Designing a minibinder for a Mytilus ubiquitin-like protease family protein

The target is a ubiquitin-like protease family profile domain-containing protein from Mytilus.

Target sequence: MKNKIMKVCAADEIQQKLQTPPFGFITNTDPHQLPGRHWVACYVDENNILEIFDSYGNSPDALSPYITRYMNLFERTLFNHKRLQSSKTKVCGQYCLFYLMCRCRNYSQKEVIDIFNDDFERNDQFVYDFIEQRFHCCIHNTSVFNQICKCINKL

Starting binder sequence: DEEIVKLLRKYSNDSDAIAIILKRVRNRPSPAIIRKLYELLDSEDDDIWFIAVKALQAFGYFLSSEN

Predicted starting complex, target first:
Amino acid sequence: MKNKIMKVCAADEIQQKLQTPPFGFITNTDPHQLPGRHWVACYVDENNILEIFDSYGNSPDALSPYITRYMNLFERTLFNHKRLQSSKTKVCGQYCLFYLMCRCRNYSQKEVIDIFNDDFERNDQFVYDFIEQRFHCCIHNTSVFNQICKCINKL
Amino acid sequence: DEEIVKLLRKYSNDSDAIAIILKRVRNRPSPAIIRKLYELLDSEDDDIWFIAVKALQAFGYFLSSEN
Repeated sequence: MKNKIMKVCAADEIQQKLQTPPFGFITNTDPHQLPGRHWVACYVDENNILEIFDSYGNSPDALSPYITRYMNLFERTLFNHKRLQSSKTKVCGQYCLFYLMCRCRNYSQKEVIDIFNDDFERNDQFVYDFIEQRFHCCIHNTSVFNQICKCINKL
Repeated sequence: DEEIVKLLRKYSNDSDAIAIILKRVRNRPSPAIIRKLYELLDSEDDDIWFIAVKALQAFGYFLSSEN
């Protein structure tokens, strides 16, 4: 569990090649030259199945062309359809950290999604409080690349 | 509240016991119980870890600053 490789990258920095699973990463939907719009999590399990987690529940086609290109390397991809996050907050990075934390503990994508309910603001508050308590001052409702990088190294 | 925390500490390595103890928390948990739940997240036992996560989610609305 603790030995899984976890990284943070811009959309265009996704390594477009197969790597030895399991591993995970958090990627922006913007390439590195842009300020960053939205964070999503990717995890590749020991069966080489790609998991894409988006706190808004968008299909991968709506995220970035770099993610869809990455999907083409895999025979199977899983992604969540249920929206979790409200439109009023910038806690997508916290959702991604929470997802990868659960995956490091071998809880499936379905089990992680099932923790949340249809009250988006409550979901946002829970994930914010949880990540803040676990990582302290790493993330303060700002989607800062450096803060997410510091937190992911503590997984 | 202190009795529940003592029980959680006494059975801190037993996921089944922890689940039973947490079922006895029917009202808003005290800050002491919440702190103990966060301490359980240091467990190497994945079942204990996830029980603590689910309990924190279930109790989170008691700690919300949302008006």

Nothing here was measured: all structures and effects on binding are computed predictions.

The first candidate changes binder leucine 41 to lysine and tyrosine 61 to tryptophan. Leu41 rests against the target's Phe130 and Arg134, while Tyr61 grazes its Arg122. The modelled interaction gets much weaker, and the starting design stays. No reliable pose emerges. A lysine beside an aromatic ring and an arginine is plausibly unfavorable, but either mutation could be responsible.

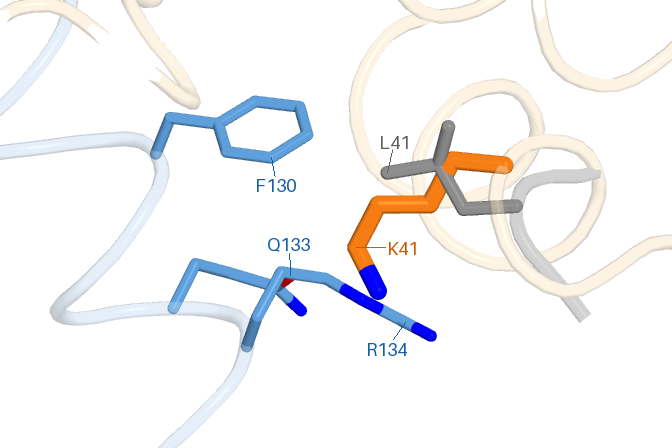
Leucine 41 to lysine, overlaid on the earlier pose, with the old side chain gray, the new one orange, and target Phe130, Gln133 and Arg134 blue. Here and below, any dashes link polar atoms that lie close in one sampled model; some don't hold up in repeat predictions, and the text doesn't count them.

Next, binder phenylalanine 59, which only brushes target Arg122, goes to methionine. Predicted binding is about the same, so the mutation is dropped. Met59 makes no lasting target contact, suggesting that this position contributes little directly.

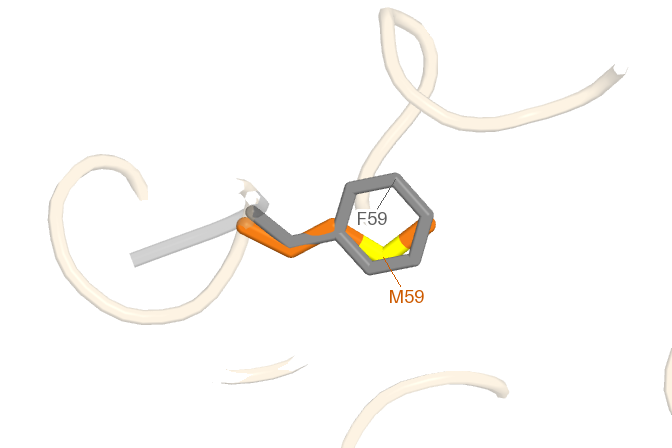
Phenylalanine 59 to methionine, with no target residue near enough to show.

Tryptophan 49 to phenylalanine alters a binder ring lying against target Met101, Cys102 and Arg105. The modelled interaction gets stronger, making this the best design so far. Phe49 keeps the same partners, and binder Phe62 now meets target Asp129. The smaller ring probably fits this site more comfortably.

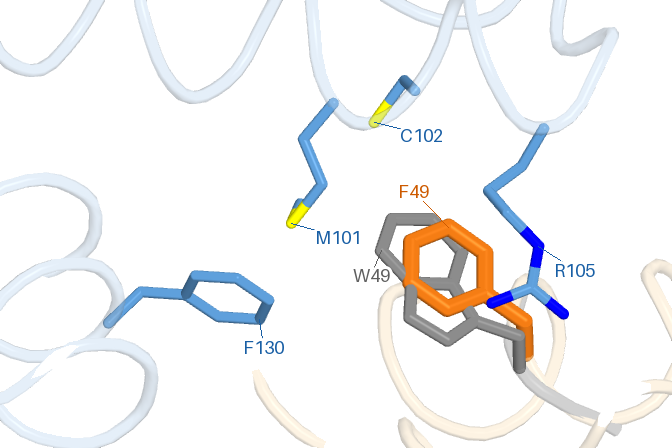
Tryptophan 49 to phenylalanine, beside target Met101, Cys102, Arg105 and Phe130.

Binder Gln57 touches target Ile115 and Phe126, hydrogen-bonds to the Ile115 backbone, and has a backbone hydrogen bond to target Arg122. Changing glutamine 57 to alanine strengthens the modelled interaction, and the mutation is kept. Ala57 retains only the Phe126 contact. Binder Phe50 gains target Glu111, while binder Leu41 loses a backbone bond to target Arg105 and binder Phe62 leaves target Asp129. A small side chain may let the helix settle better.

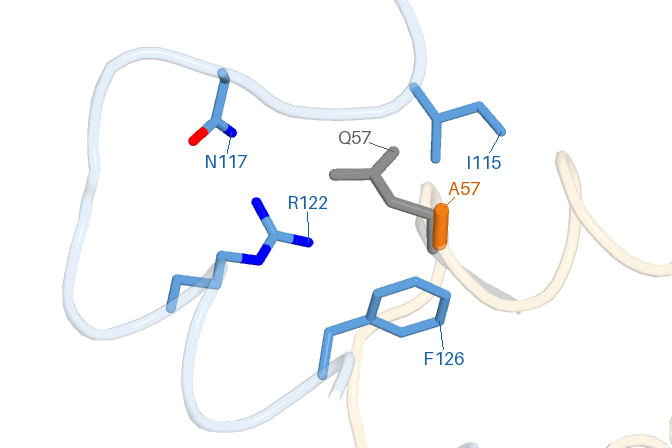
Glutamine 57 to alanine, near target Ile115, Asn117, Arg122 and Phe126.

Phenylalanine 49 to tyrosine adds a hydroxyl to the binder ring that meets target Met101, Cys102 and Arg105. The modelled interaction becomes far weaker, so Phe49 stays. Of those partners, tyrosine keeps only Arg105, although binder Leu41 gains a backbone bond to target Arg134. The nonpolar site likely has no good place for a hydroxyl.

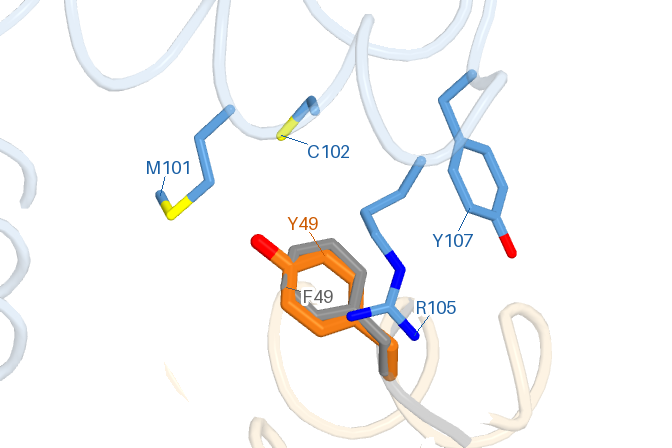
Phenylalanine 49 to tyrosine, with target Met101, Cys102, Arg105 and Tyr107.

In the binder's loop, a candidate changes serine 43 to phenylalanine and glutamate 44 to lysine. Ser43 has a backbone hydrogen bond to target Arg105, which Glu44 hardly reaches. The modelled interaction is weaker, and neither is kept. The contacts are unchanged and leave this unexplained, though a positive charge near arginine could contribute.

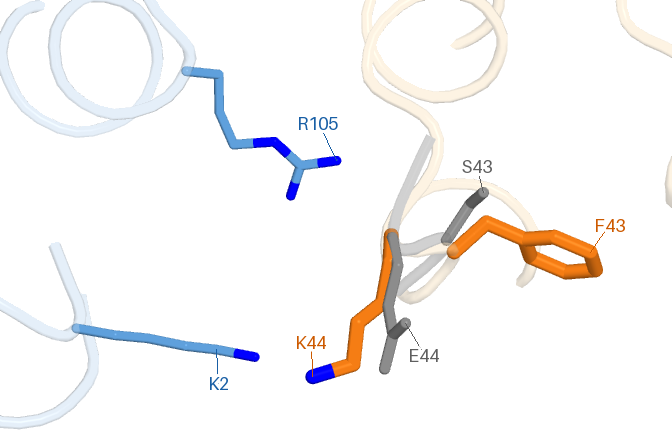
Serine 43 to phenylalanine and glutamate 44 to lysine, near target Lys2 and Arg105.

Phenylalanine 49 to glutamate puts an acid where the binder meets target Met101, Cys102 and Arg105. Predicted binding weakens sharply, and the mutation is rejected. The binder can no longer be placed with confidence. Losing the ring and burying a charge probably cost more than any attraction to Arg105 repays.

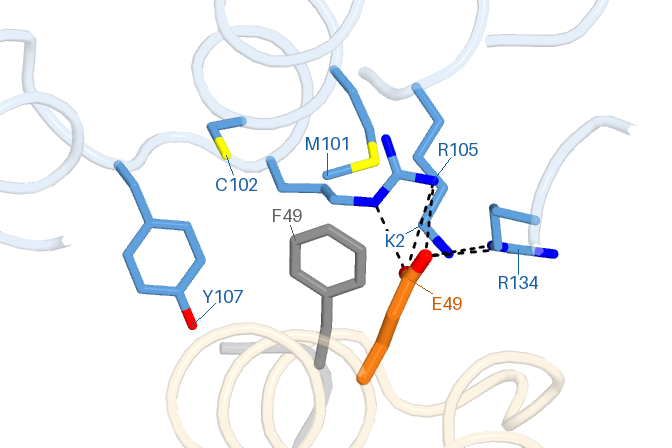
Phenylalanine 49 to glutamate, with target Lys2, Met101, Cys102, Arg105, Tyr107 and Arg134.

Alanine 58 to valine comes with phenylalanine 59 to valine. Binder Ala58 skims target Arg122, and Phe59 has no consistent target partner. This pair weakens the modelled interaction and is set aside. Neither valine engages the target steadily, so the cause may lie within the binder, since beta-branched residues suit helices poorly.

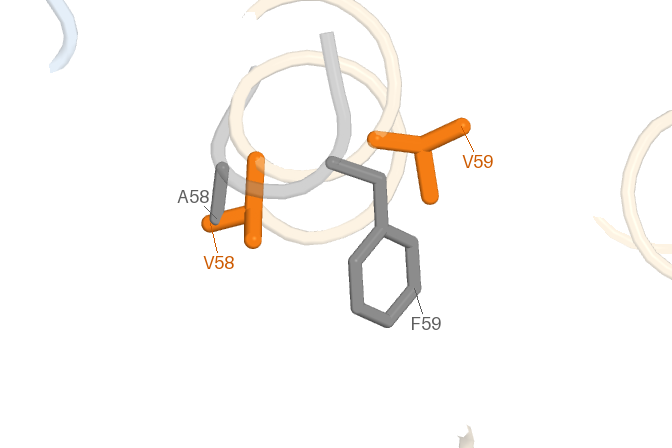
Alanine 58 and phenylalanine 59 to valine, with no target residue within drawing range.

Another candidate changes binder phenylalanine 50 to tryptophan and tyrosine 61 to aspartate. Phe50 lies against target Tyr107, Glu111 and Ile115, and binder Tyr61 against target Phe126. The modelled interaction grows stronger, and both mutations carry forward. Trp50 keeps the earlier partners and also reaches target Cys102. Asp61 forms a salt bridge with target Arg122, to which binder Ala57 gains a backbone bond. Broader packing and charge pairing may both help, but their shares cannot be separated.

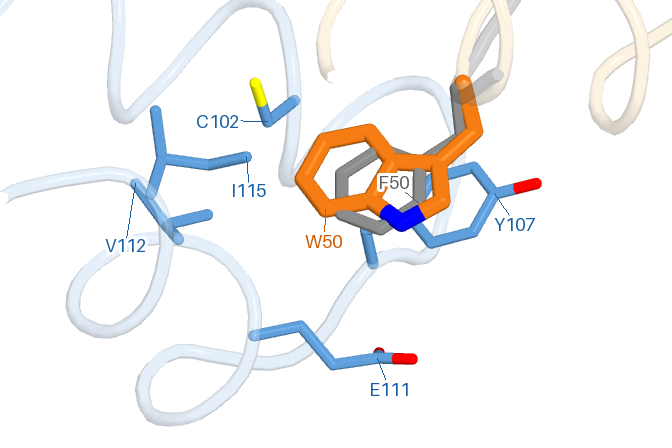
Phenylalanine 50 to tryptophan, among target Cys102, Tyr107, Glu111, Val112 and Ile115.

Serine 43 to tryptophan revisits the binder loop residue with a backbone bond to target Arg105. The result is a weaker modelled interaction, so serine remains. The bond persists and the ring gains nothing. The contacts offer no explanation, but both aromatic replacements hint that the loop prefers a small polar residue.

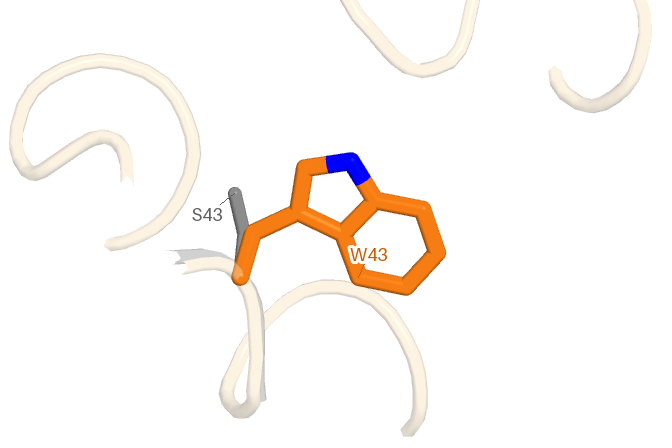
Serine 43 to tryptophan, with no target residue close enough to appear.

Aspartate 46 to asparagine is paired with alanine 57 to leucine. Binder Asp46 touches target Arg105 and Tyr107, with a salt bridge to the former and a backbone bond to the latter. Binder Ala57 meets target Phe126 and Arg122. The modelled interaction is much weaker, and the pair is discarded. Asn46 trades the salt bridge for hydrogen bonds. Leu57 adds target Ile115 and binder Ala58 bonds to Arg122, but binder Tyr38 and Phe49 lose target Phe130 and Cys102, respectively. Lost charge pairing, crowding by leucine, or both could be responsible.

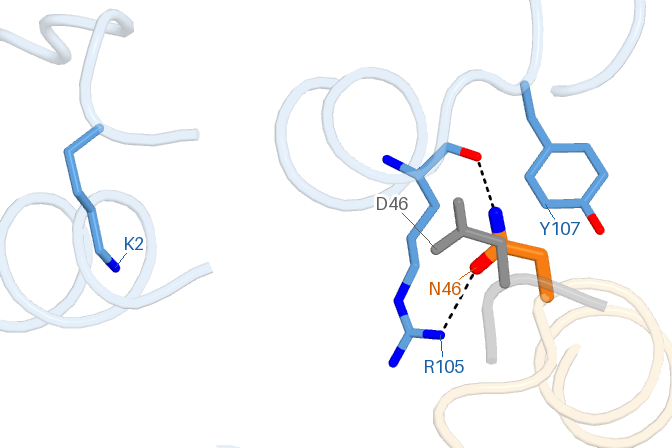
Aspartate 46 to asparagine, beside target Lys2, Arg105 and Tyr107.

Glycine 60 to glutamate and serine 65 to glutamine alter binder positions without stable target contacts. The modelled interaction is essentially unchanged, and neither is adopted. Glu60 reaches target Arg122, Gln125 and Phe126 but sits near the target's negative Asp129. Binder Ser64 gains Arg122, while Gln65 stays free. Repulsion may cancel the added packing.

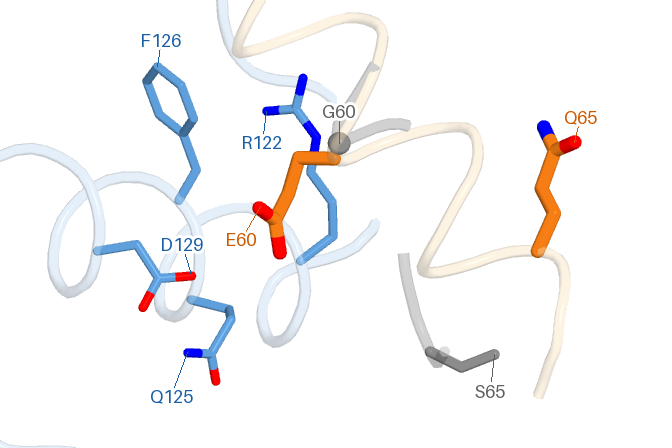
Glycine 60 to glutamate and serine 65 to glutamine, with target Arg122, Gln125, Phe126 and Asp129.

Next come binder tyrosine 38 to phenylalanine and leucine 56 to valine. Both original residues touch target Phe130, and Tyr38 also touches target Gln133. Predicted binding holds about level, leaving the best design so far in place. Those contacts survive and Phe38 adds target Arg134, suggesting that this patch tolerates modest nonpolar trimming.

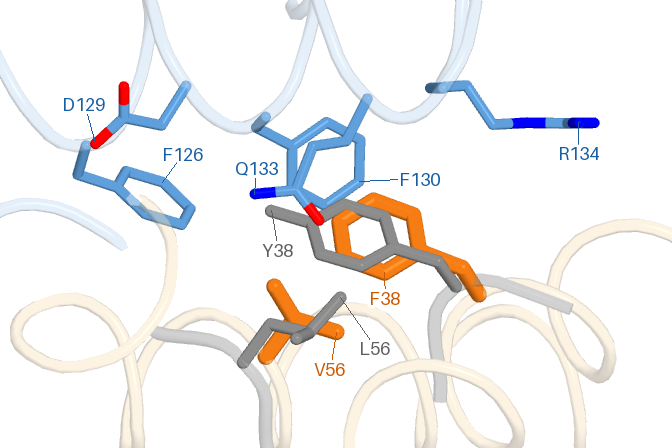
Tyrosine 38 to phenylalanine and leucine 56 to valine, near target Phe126, Asp129, Phe130, Gln133 and Arg134.

Aspartate 42 to leucine accompanies aspartate 45 to proline. Binder Asp42 forms a salt bridge with target Arg134, whereas binder Asp45 just brushes target Arg105. The modelled interaction weakens, so both aspartates stay. Leu42 merely rests on Arg134 and Pro45 remains peripheral, though binder Glu44 gains a backbone bond to Arg105. The lost salt bridge is a likely cause, but proline may also strain the loop.

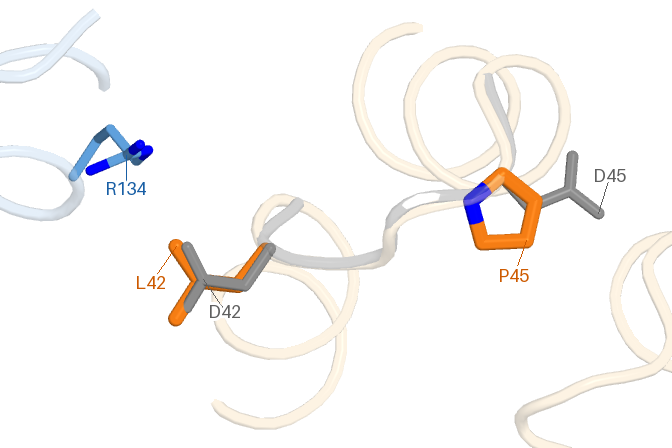
Aspartate 42 to leucine and aspartate 45 to proline, with target Arg134.

A further candidate changes binder glutamate 44 to tyrosine and leucine 56 to tyrosine. Glu44 grazes target Lys2 and Arg105, and Leu56 sits on target Phe130. A far weaker modelled interaction rules out the pair. Tyr44 scarcely meets Arg105, while Tyr56 spans target Phe126 and Phe130, and binder Tyr38 loses Phe130. The larger residue at 56 may displace its neighbor, though it is not tested alone.

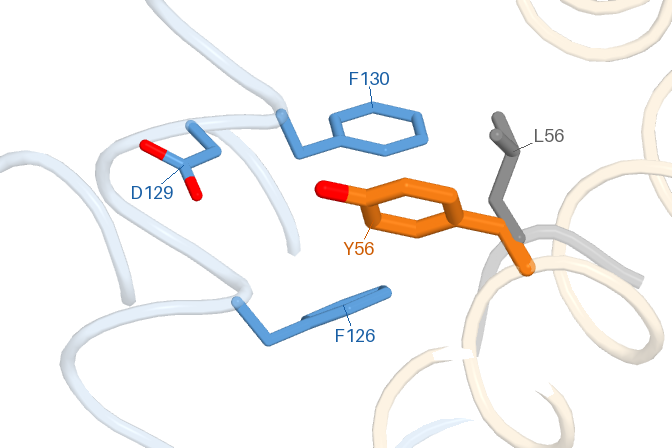
Leucine 56 to tyrosine, beside target Phe126, Asp129 and Phe130.

Leucine 41 to tyrosine is combined with aspartate 46 to asparagine. Binder Leu41 contacts target Phe130 and Arg134, and binder Asp46 engages target Arg105 and Tyr107. The modelled interaction gets much weaker, and neither is retained. Tyr41 adds target Gln133 and hydrogen bonds to the backbone of its earlier partners, but binder Tyr38 loses Phe130 and Asn46 lacks the salt bridge. Both Asn46 candidates fare badly, which suggests, without proving, that the charge matters.

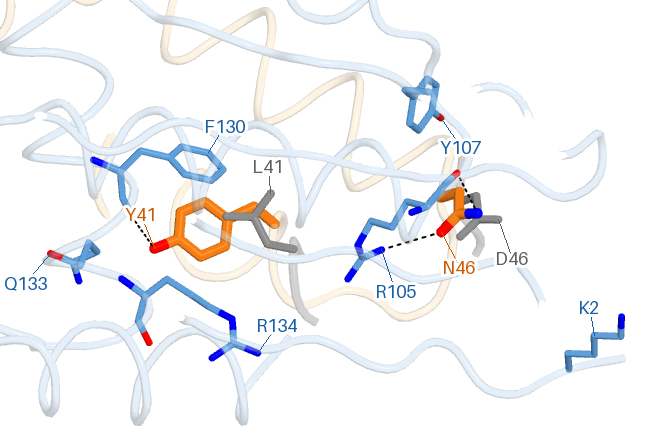
Leucine 41 to tyrosine and aspartate 46 to asparagine, with target Lys2, Arg105, Tyr107, Phe130, Gln133 and Arg134.

Aspartate 47 to lysine comes with serine 64 to arginine. Binder Asp47 lightly touches target Tyr107, and binder Ser64 has no regular partner. The modelled interaction becomes stronger, and both are kept. Lys47 remains marginal, Arg64 sits near the similarly charged target Arg122, and binder Ala57 loses its backbone bond to that arginine. These contacts do not explain the gain.

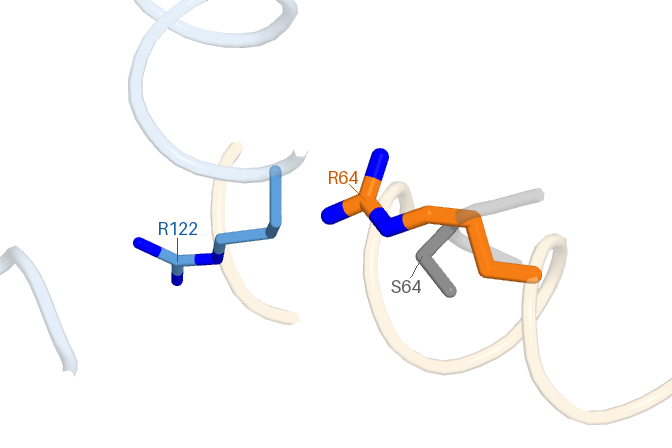
Serine 64 to arginine, near target Arg122.

The best design overall carries Lys47, Phe49, Trp50, Ala57, Asp61 and Arg64. Its modelled interaction is far stronger than the starting design's, and its interface is confidently predicted.

Final binder sequence: DEEIVKLLRKYSNDSDAIAIILKRVRNRPSPAIIRKLYELLDSEDDKIFWIAVKALAAFGDFLRSEN

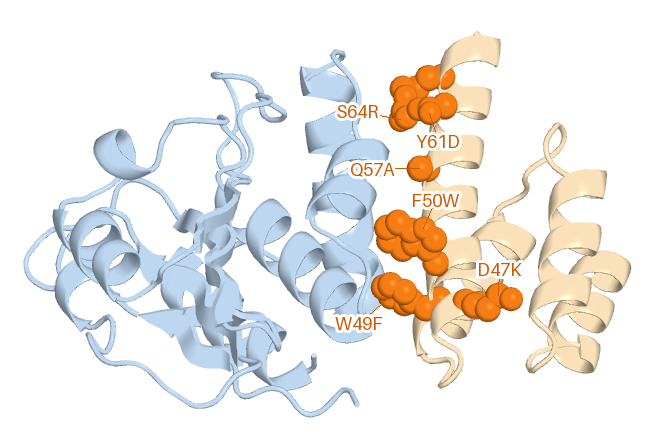
The final complex, with the target pale blue, the binder pale orange and the mutated side chains as orange spheres.

The predictions favor a nonpolar binder face bordered by acids. Phe49 suits target Met101 and Cys102, while the broader Trp50 spans target Cys102, Tyr107, Glu111 and Ile115. Binder Val53 meets target Phe98 and Ile115, and joins binder Tyr38, Leu41 and Leu56 around target Phe130. A small residue at binder position 57 suits target Phe126. At the rim, binder Asp42, Asp46 and Asp61 pair with target Arg134, Arg105 and Arg122, respectively.

In the binder, the predictions most directly disfavor a hydroxyl or acid at 49 and a bulky ring at 43. Paired mutations also caution, less conclusively, against removing the acids at 42 and 46, placing lysine at 41 or tyrosine at 41 or 56, and putting valines at 58 and 59.